Scientist: How does a minibinder cover a helix whose exposed aromatic rings lie among charged and polar groups? The target is a STAS domain-containing protein from an unclassified Streptomyces.

Target: MTDQNDSPSRKDRTSTEPGRIRVVGALDQDSVSDGFVQAWLWQQTIRPDGPAEIVVDLDGCTFCDSTGLNILLQARREAVAHGRTVRLVSPRPQLVRILRRTGTIDLFSISLIPTPPAA

Starting binder, 89 residues: SKEKLRKLLDRLEKSAGNPKKFRKILKEIAKEFIKRFEKKGDEEGVDIAERAFKLFDKILDIAKDNPKKMKKAADLVYETGQIMIERLD

Predicted structure:
């Protein structure tokens, strides 16, 4: 971690490291209103020696609305423009359903590195 | 040449407690990057610098009343500035 961490409730917040963001809580209009997630993802696409694949870890993401989806779609668009991809890790069924209904699921690499449910 | 940009980034980082000053310095940094990318004929670099300013201006407008968010914004601007400096070479 590059930031001051150390809090017992550290896992209760969204965090970043090079090429990877772990989203905790909602990815919705309220939680992303400050623009940080959008700008951080864009920044990863312009890094000259950054990873070919930007990882959005959604294991802690319990809810995503249309604003959150748009941020992911915009990040994917920016990544492709710079020769990169976006991988969604452990998206919850609600988000997967939205991706299917909007016809956007195939725009992402998706990994089901699960929370340990039914295997 | 890059020393001016580094000094501006250092001053920007130290001004995180003063959102108005931070935004003023950010505007100067953005203009300097755009000028240098134009001189190099780096059209993508110009676009990157313009998009960076637009994104960060929005973040700062929201973060100005929250010291923790201002620190996150300052760190993000600093990292982006370093990326753009690397692109100039």
């Amino acid at each position: 971690m590059t930031d001051q961490n150390d809090s017992p409730s550290r896992k209760d917040r969204t965090s970043t490291e090079p090429g990877r963001i772990r989203v905790v809580g909602a990815l919705d209009q309220d939680s992303v209103s400050d623009g940080f997630v959008q700008a951080w993802l864009w920044q990863q696409t312009i890094r000259p020696d950054g990873p070919a694949e930007i990882v959005v870890d959604l294991d802690g993401c319990t809810f995503c609305d249309s604003t959150g989806l748009n941020i992911l779609l915009q990040a994917r668009r920016e990544a492709v423009a710079h020769g990169r991809t976006v991988r969604l890790v452990s998206p919850r069924p609600q988000l997967v359903r939205i991706l299917r209904r909007t016809g956007t699921i195939d725009l992402f690499s998706i990994s089901l590195i699960p929370t340990p449910p039914a295997a | 040449s890059k020393e001016k940009l580094r000094k501006l980034l250092d001053r920007l980082e130290k001004s995180a407690g003063n959102p108005k000053k931070f935004r003023k310095i950010l505007k100067e940094i953005a203009k300097e990057f755009i000028k240098r990318f134009e001189k190099k004929g780096d059209e993508e670099g110009v676009d990157i610098a313009e998009r960076a300013f637009k994104l960060f201006d929005k973040i700062l407008d929201i973060a100005k009343d929250n010291p923790k968010k201002m620190k996150k914004a300052a760190d993000l601007v600093y990292e982006t500035g370093q990326i753009m400096i690397e692109r100039l070479d």

Colleague: Every structure and binding effect here is computed, not measured. The binder's third and fourth helices lie against the target stretch from Asp34 to Arg47, which includes Phe36, Trp40 and Trp42. Each variant carries swaps in the binder and is compared with its parent, the best design so far, called the reference.

Scientist: Does p.Lys58Gly affect binding? That lysine has no steady target contact.

Colleague: It isn't predicted to, so the reference stands. Glycine makes no steady contact either, though binder Leu55 picks up target Gln38.

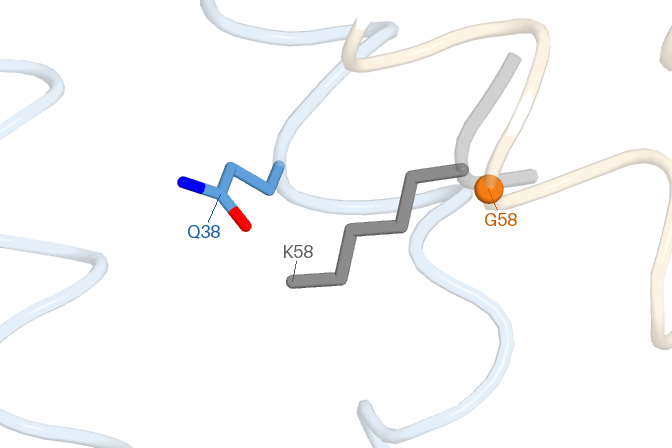
The p.Lys58Gly swap near target Gln38, with the old side chain gray, the new orange and target residues blue. Only one of the repeated predictions is pictured each time, with dashes for its possible hydrogen bonds; the text goes by what most predictions agree on, which may be fewer bonds.

Scientist: Up, down or flat after p.Lys69Tyr? The lysine forms a salt bridge with target Asp34.

Colleague: Sharply down in the prediction, with no reliable bound arrangement. Neutral tyrosine cannot replace the charge pair, which probably anchors this end.

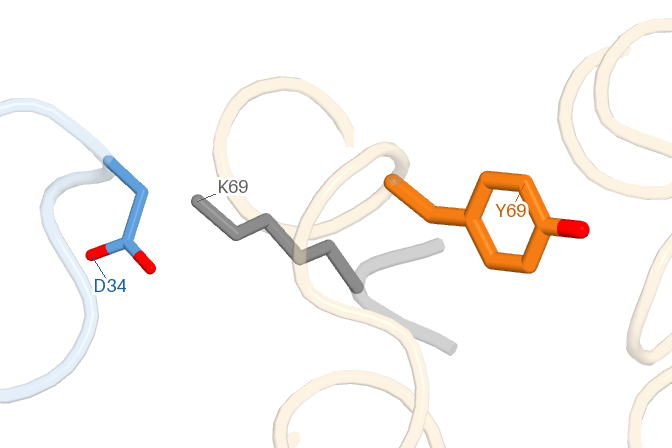
The p.Lys69Tyr swap beside target Asp34.

Scientist: Categorise p.Ile59Arg, where isoleucine rests against target Gly35.

Colleague: Predicted to be strongly affinity-reducing. Arginine touches target Asp34 and Gly35, and binder Ile62 reaches target Ser33. Those contacts don't explain the loss, though burying a charge against glycine may be costly.

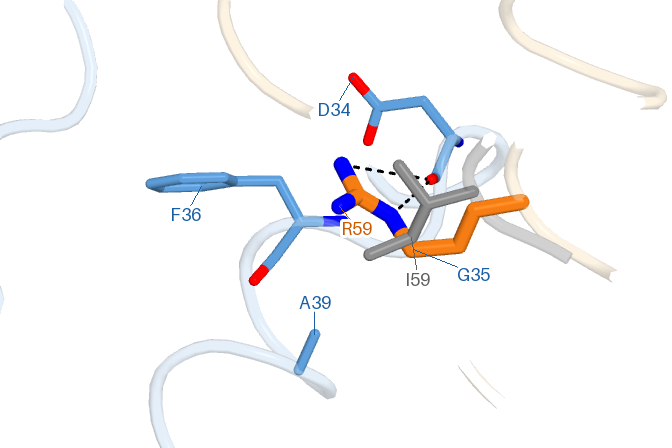
The p.Ile59Arg swap with target Asp34, Gly35 and Phe36.

Scientist: Tell me whether p.Ala73Leu matters. The alanine has no lasting contact with the target.

Colleague: It seems to: predicted binding improves, and this becomes the reference. Leucine reaches target Phe36, as binder Ile59 and Lys69 now do. Enclosing that ring plausibly outweighs binder Leu76 losing target Ala39 and Trp40.

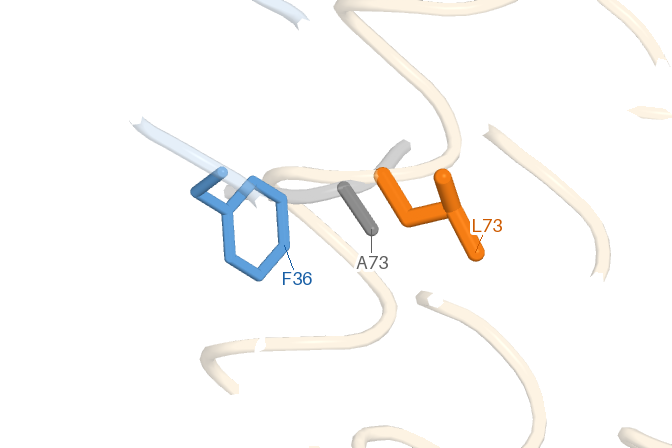
The p.Ala73Leu swap beside target Phe36.

Scientist: Which way does binding go with p.Ile48Val, p.Arg51Asn, p.Ile59Val and p.Leu73Tyr? The originals cover target Gly35, Phe36, Trp42, Ile46 and His82, and the arginine pairs with target Glu78.

Colleague: Far down, as modelled. Binder Val48 keeps only target Trp42, the asparagine cannot keep the salt bridge, and neither Val59 nor Tyr73 holds target Phe36. Thinner packing may be responsible, but no swap is isolated.

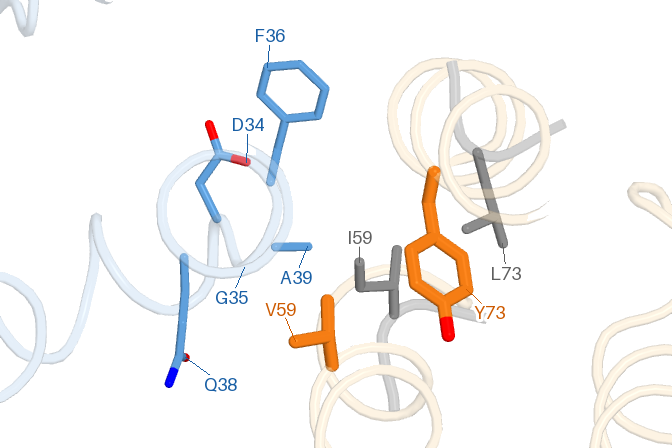
The p.Ile59Val and p.Leu73Tyr swaps with target Gly35 and Phe36.

Scientist: How would you class p.Ala52Gln, p.Lys69Asn, p.Leu73Ile and p.Glu86Tyr? The first three positions touch target Trp42, Asp34 and Phe36; the glutamate grazes target Pro48.

Colleague: Strongly affinity-reducing by prediction, with no dependable placement. Losing the lysine's charge and crowding the tryptophan are both plausible causes.

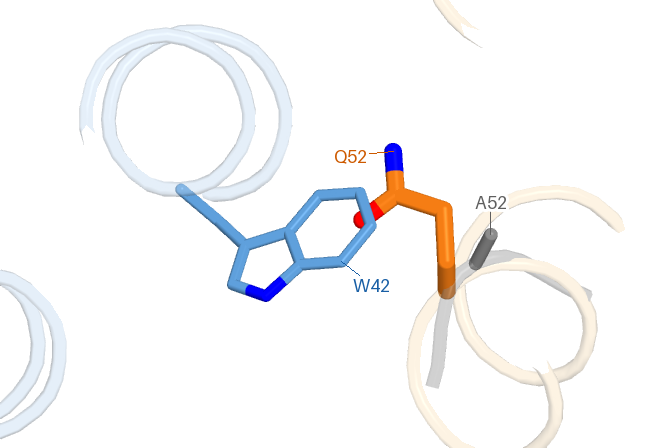
The p.Ala52Gln swap, overlaid on the reference pose beside target Trp42.

Scientist: Do p.Ile48Val, p.Arg51Thr, p.Ala52Leu and p.Lys72Leu change binding? The first three sit around target Trp42, the lysine against target Phe36.

Colleague: Apparently: computed binding weakens greatly, and the new contacts are uncertain. Reshaping three neighbours of one tryptophan may spoil its fit.

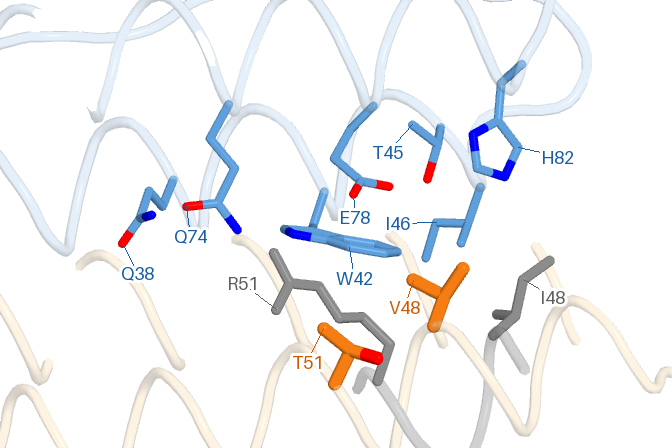
The p.Ile48Val and p.Arg51Thr swaps with target Trp42, Ile46 and Glu78.

Scientist: Up, down or flat for p.Ile83Val? Isoleucine lies against target Gln43, Ile46 and Arg47.

Colleague: Down, in the prediction. Valine keeps the latter two but loses Gln43, presumably because it is one carbon shorter.

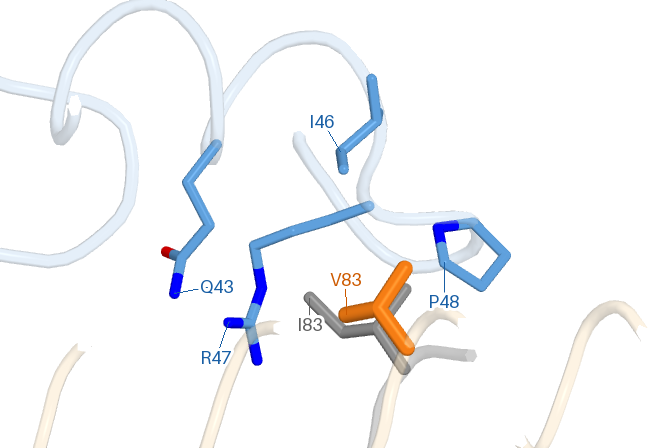
The p.Ile83Val swap with target Gln43, Ile46 and Arg47.

Scientist: Categorise p.Glu44Asn, p.Ala52Val, p.Leu55Ile and p.Lys69Met. The glutamate hydrogen-bonds to target His82, the middle two meet target Trp42, and the lysine pairs with target Asp34.

Colleague: Expected to be heavily affinity-reducing; no convincing complex emerges. Methionine lacks the charge, and branching near the backbone may hinder packing on the tryptophan, but these effects can't be separated.

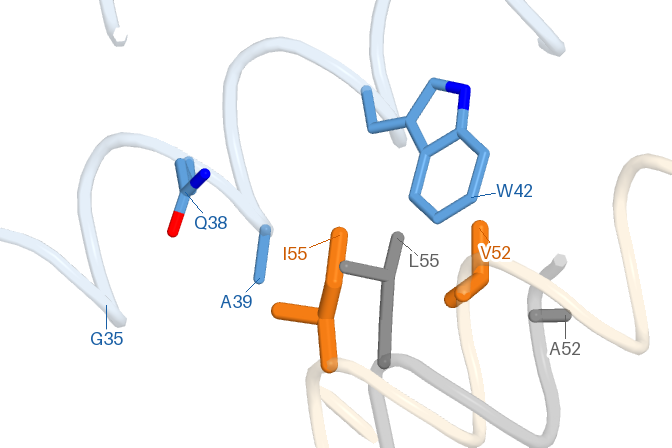
The p.Leu55Ile and p.Ala52Val swaps with target Ala39 and Trp42.

Scientist: Is binding affected by p.Phe56Tyr, p.Ile59Trp, p.Glu79Gln and p.Thr80Arg? Isoleucine covers target Gly35 and Phe36, threonine hydrogen-bonds to target Gln43, and the others only brush the target.

Colleague: It seems so: modelled binding is much weaker, without a trustworthy pose. Tryptophan and arginine may be too large for these sites.

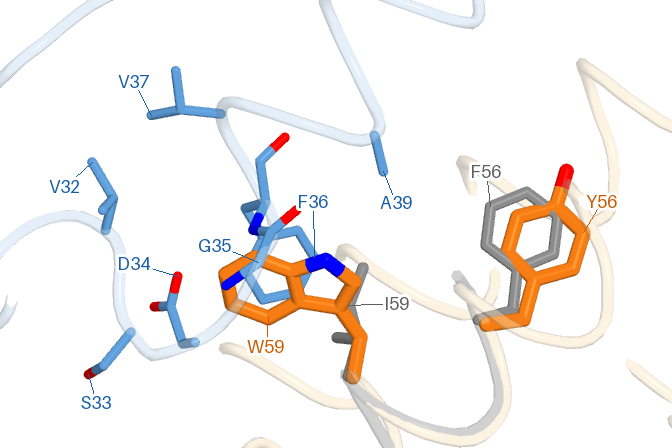
The p.Ile59Trp and p.Phe56Tyr swaps, overlaid on the reference pose near target Gly35, Phe36 and Ala39.

Scientist: Does binding rise, fall or hold with p.Ile62Val, p.Lys69Arg, p.Lys72Ala and p.Glu86Ser? These positions meet target Asp34, Phe36 and, faintly, Pro48.

Colleague: It is predicted to fall. Arginine preserves the salt bridge, but valine leaves target Asp34, while binder Ala72 scarcely reaches target Phe36 and binder Leu73 loses it. The charge pair apparently needs surrounding packing too.

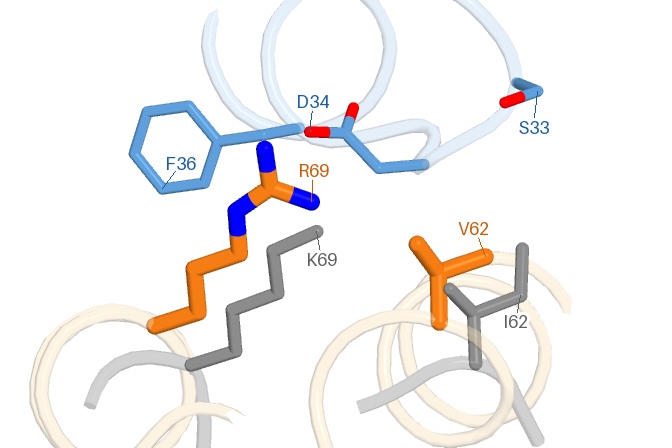
The p.Lys69Arg and p.Ile62Val swaps with target Ser33, Asp34 and Phe36.

Scientist: Which category fits p.Leu55Ala? Leucine spans target Gln38, Ala39 and Trp42.

Colleague: Severely affinity-reducing, as computed, with no settled binding mode. Alanine probably leaves a hollow in the middle of the interface.

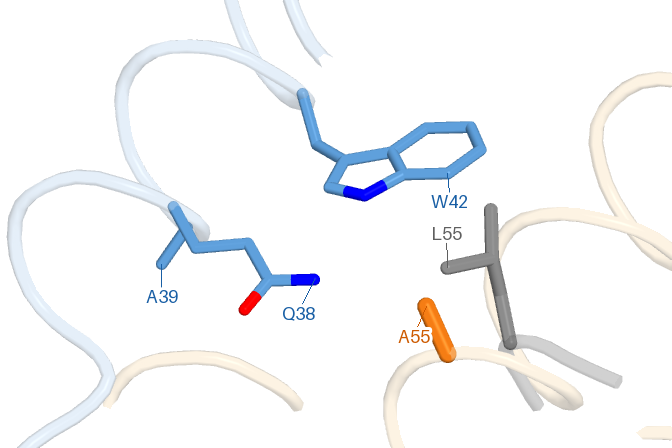
The p.Leu55Ala swap with target Gln38, Ala39 and Trp42.

Scientist: Tell me whether p.Ile83Tyr alters binding at that patch of target Gln43, Ile46 and Arg47.

Colleague: It doesn't appear to in the prediction, so isoleucine stays. Tyrosine trades target Ile46 for Pro48 and hydrogen-bonds to Arg47. Unlike valine it retains target Gln43, which may explain the tolerance.

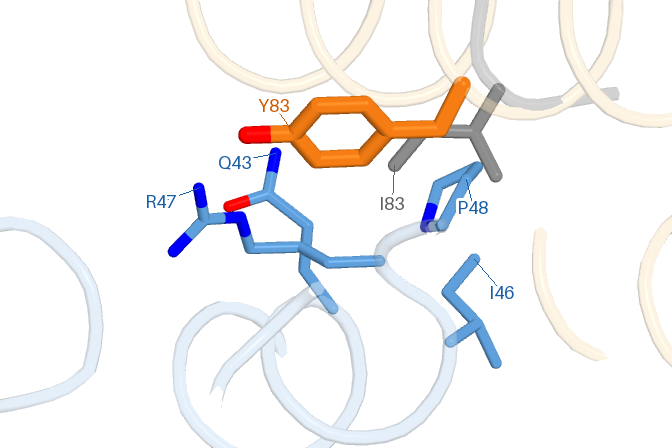
The p.Ile83Tyr swap with target Gln43, Arg47 and Pro48.

Scientist: Up, down or flat after p.Glu86Ala? The glutamate just skims target Pro48.

Colleague: Flat, as modelled, and it isn't kept. Alanine makes no steady contact, and there is probably little to lose.

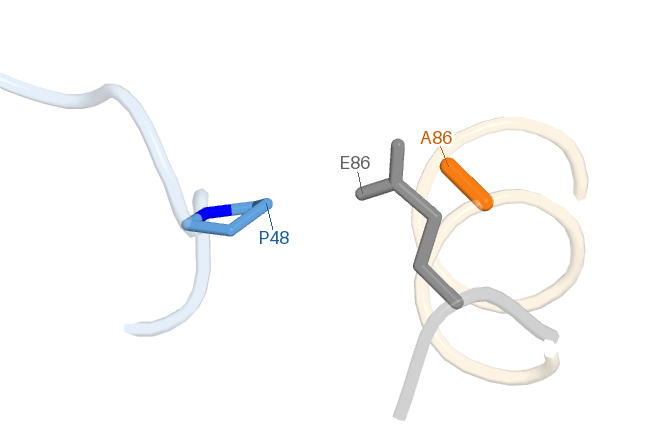
The p.Glu86Ala swap near target Pro48.

Scientist: Classify p.Leu55Phe, p.Ile59Gln, p.Lys69Asp and p.Glu79Val. The first three line the target from Asp34 to Trp42; the glutamate hardly touches it.

Colleague: Strongly affinity-reducing in the prediction, with the pose unresolved. Aspartate would likely repel target Asp34, though the other swaps may contribute.

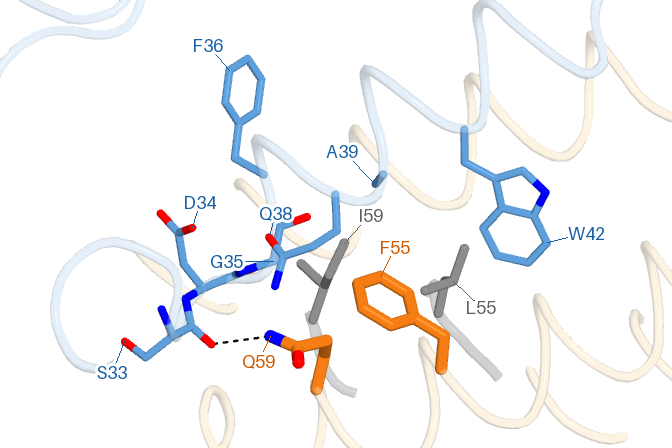
The p.Leu55Phe and p.Ile59Gln swaps with target Gly35, Phe36 and Trp42.

Scientist: Do p.Ile62Lys, p.Lys68Arg, p.Lys72Glu and p.Glu86Gln affect binding? In order, the originals touch target Asp34, nothing steadily, Phe36 and, marginally, Pro48.

Colleague: They seem to: predicted binding improves, and all four join Leu73 in the reference. Binder Lys62 still meets target Asp34, and binder Arg68 has no steady partner. The new glutamate keeps target Phe36 and hydrogen-bonds to Trp40, while the glutamine rests on target Pro48 and hydrogen-bonds to Asp49. Binder Glu79 also gains a bond to target Thr16, as binder Glu44 loses its bond to target His82. Better polar pairing may explain the gain, but no single swap can be credited.

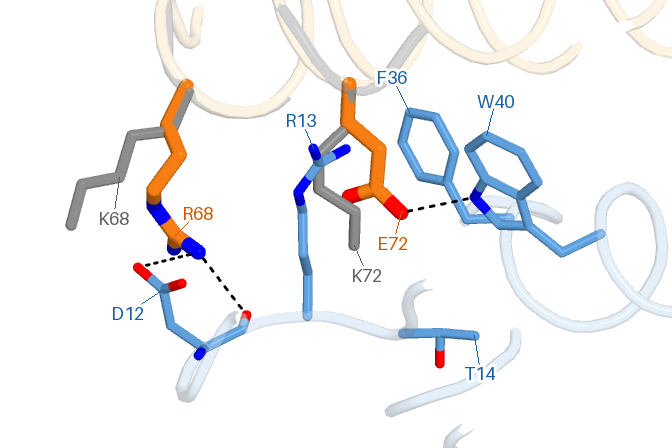
The p.Lys72Glu and p.Lys68Arg swaps near target Arg13, Phe36 and Trp40, with the earlier binder overlaid on the variant's pose.

Scientist: Which direction for p.Lys39Gln, p.Leu55Met, p.Glu72Met and p.Gln86Glu? The lysine lacks steady contacts, leucine meets target Trp42, and the other two make those bonds to target Trp40 and Asp49.

Colleague: Predicted flat, so the reference holds. Binder Met55 covers target Ala39 and Trp42, and binder Met72 covers target Phe36 and Trp40. That packing may offset the lost bonds and placing glutamate beside target Asp49.

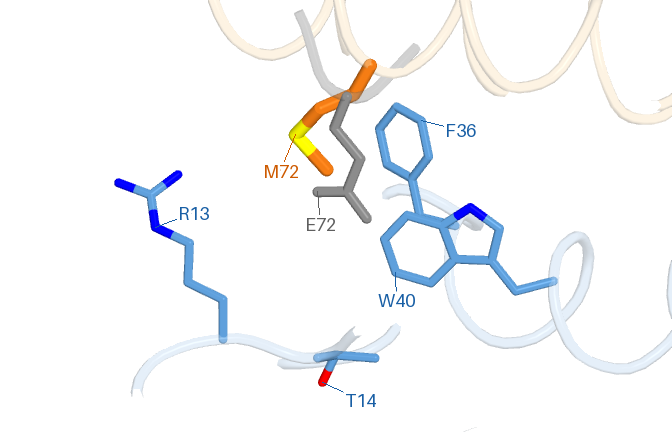
The p.Glu72Met swap with target Phe36 and Trp40.

Scientist: Categorise p.Lys39Gln, p.Leu60Phe, p.Glu72Met and p.Ile83Val. Only the latter two positions have steady contacts, around target Trp40 and Gln43 respectively.

Colleague: Computed as greatly affinity-reducing. Methionine touches only target Phe36, and valine again misses Gln43. Valine's earlier result makes it a suspect, though phenylalanine could also disturb the binder's own packing.

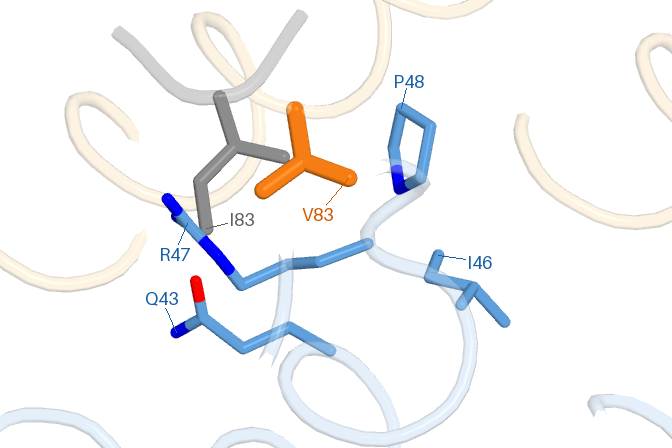
The p.Ile83Val swap amid target Gln43, Ile46, Arg47 and Pro48.

Scientist: Tell me whether p.Arg51Tyr, p.Asp75Glu, p.Leu76Gly and p.Glu79Asp matter. The first two positions form salt bridges with target Glu78 and Arg13, leucine covers target Phe36, Ala39 and Trp40, and glutamate bonds to target Thr16.

Colleague: They seem to: predicted binding weakens drastically, leaving no credible pose. Glycine removes a central side chain and may loosen the helix, although the polar swaps could share the blame.

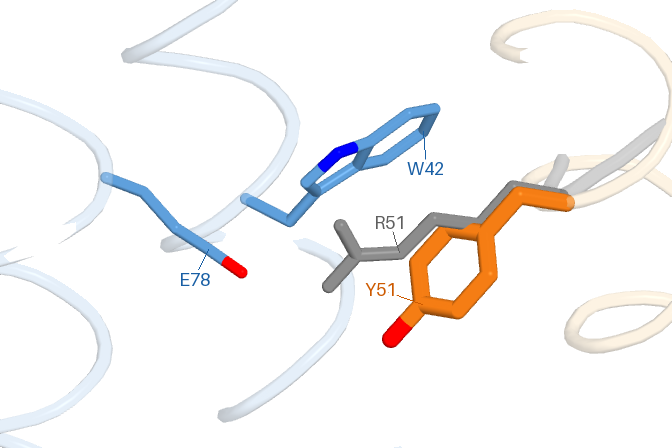
The p.Arg51Tyr swap, overlaid on the reference pose beside target Trp42 and Glu78.

Scientist: Which design comes out best?

Colleague: The one carrying p.Ile62Lys, p.Lys68Arg, p.Lys72Glu, p.Ala73Leu and p.Glu86Gln, predicted to bind far better than the start.

Its sequence: SKEKLRKLLDRLEKSAGNPKKFRKILKEIAKEFIKRFEKKGDEEGVDIAERAFKLFDKILDKAKDNPRKMKELADLVYETGQIMIQRLD

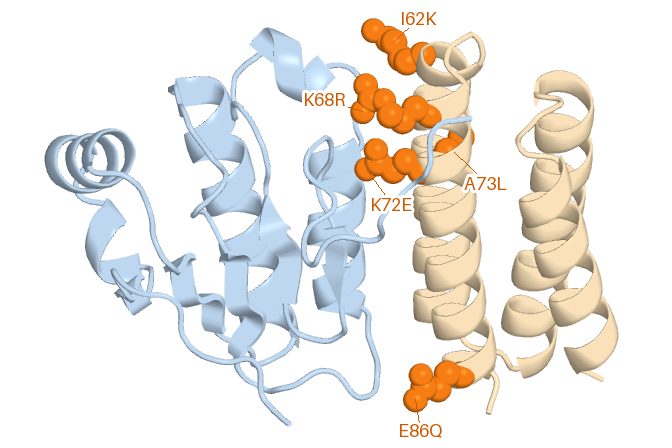
The final complex, with the target pale blue, the binder pale orange and side chains that differ from the start as orange spheres.

Scientist: So what does this target want from a binder?

Colleague: The predictions favor aliphatic side chains fitted around its rings: binder Ile59, Leu73 and Leu76 around target Phe36, and binder Ile48, Leu55 and a small Ala52 against target Trp42. Binder position 83 should be large enough to reach target Gln43.

Around that core, they favor complementary polar groups. Binder Lys69, Arg51 and Asp75 pair with target Asp34, Glu78 and Arg13, while binder Glu72, Thr80 and Gln86 hydrogen-bond to target Trp40, Gln43 and Asp49. Of these, only Lys69 is tested alone. In the binder, avoid removing the positive charge at 69, putting arginine at 59, or shortening the side chains at 55 and 83.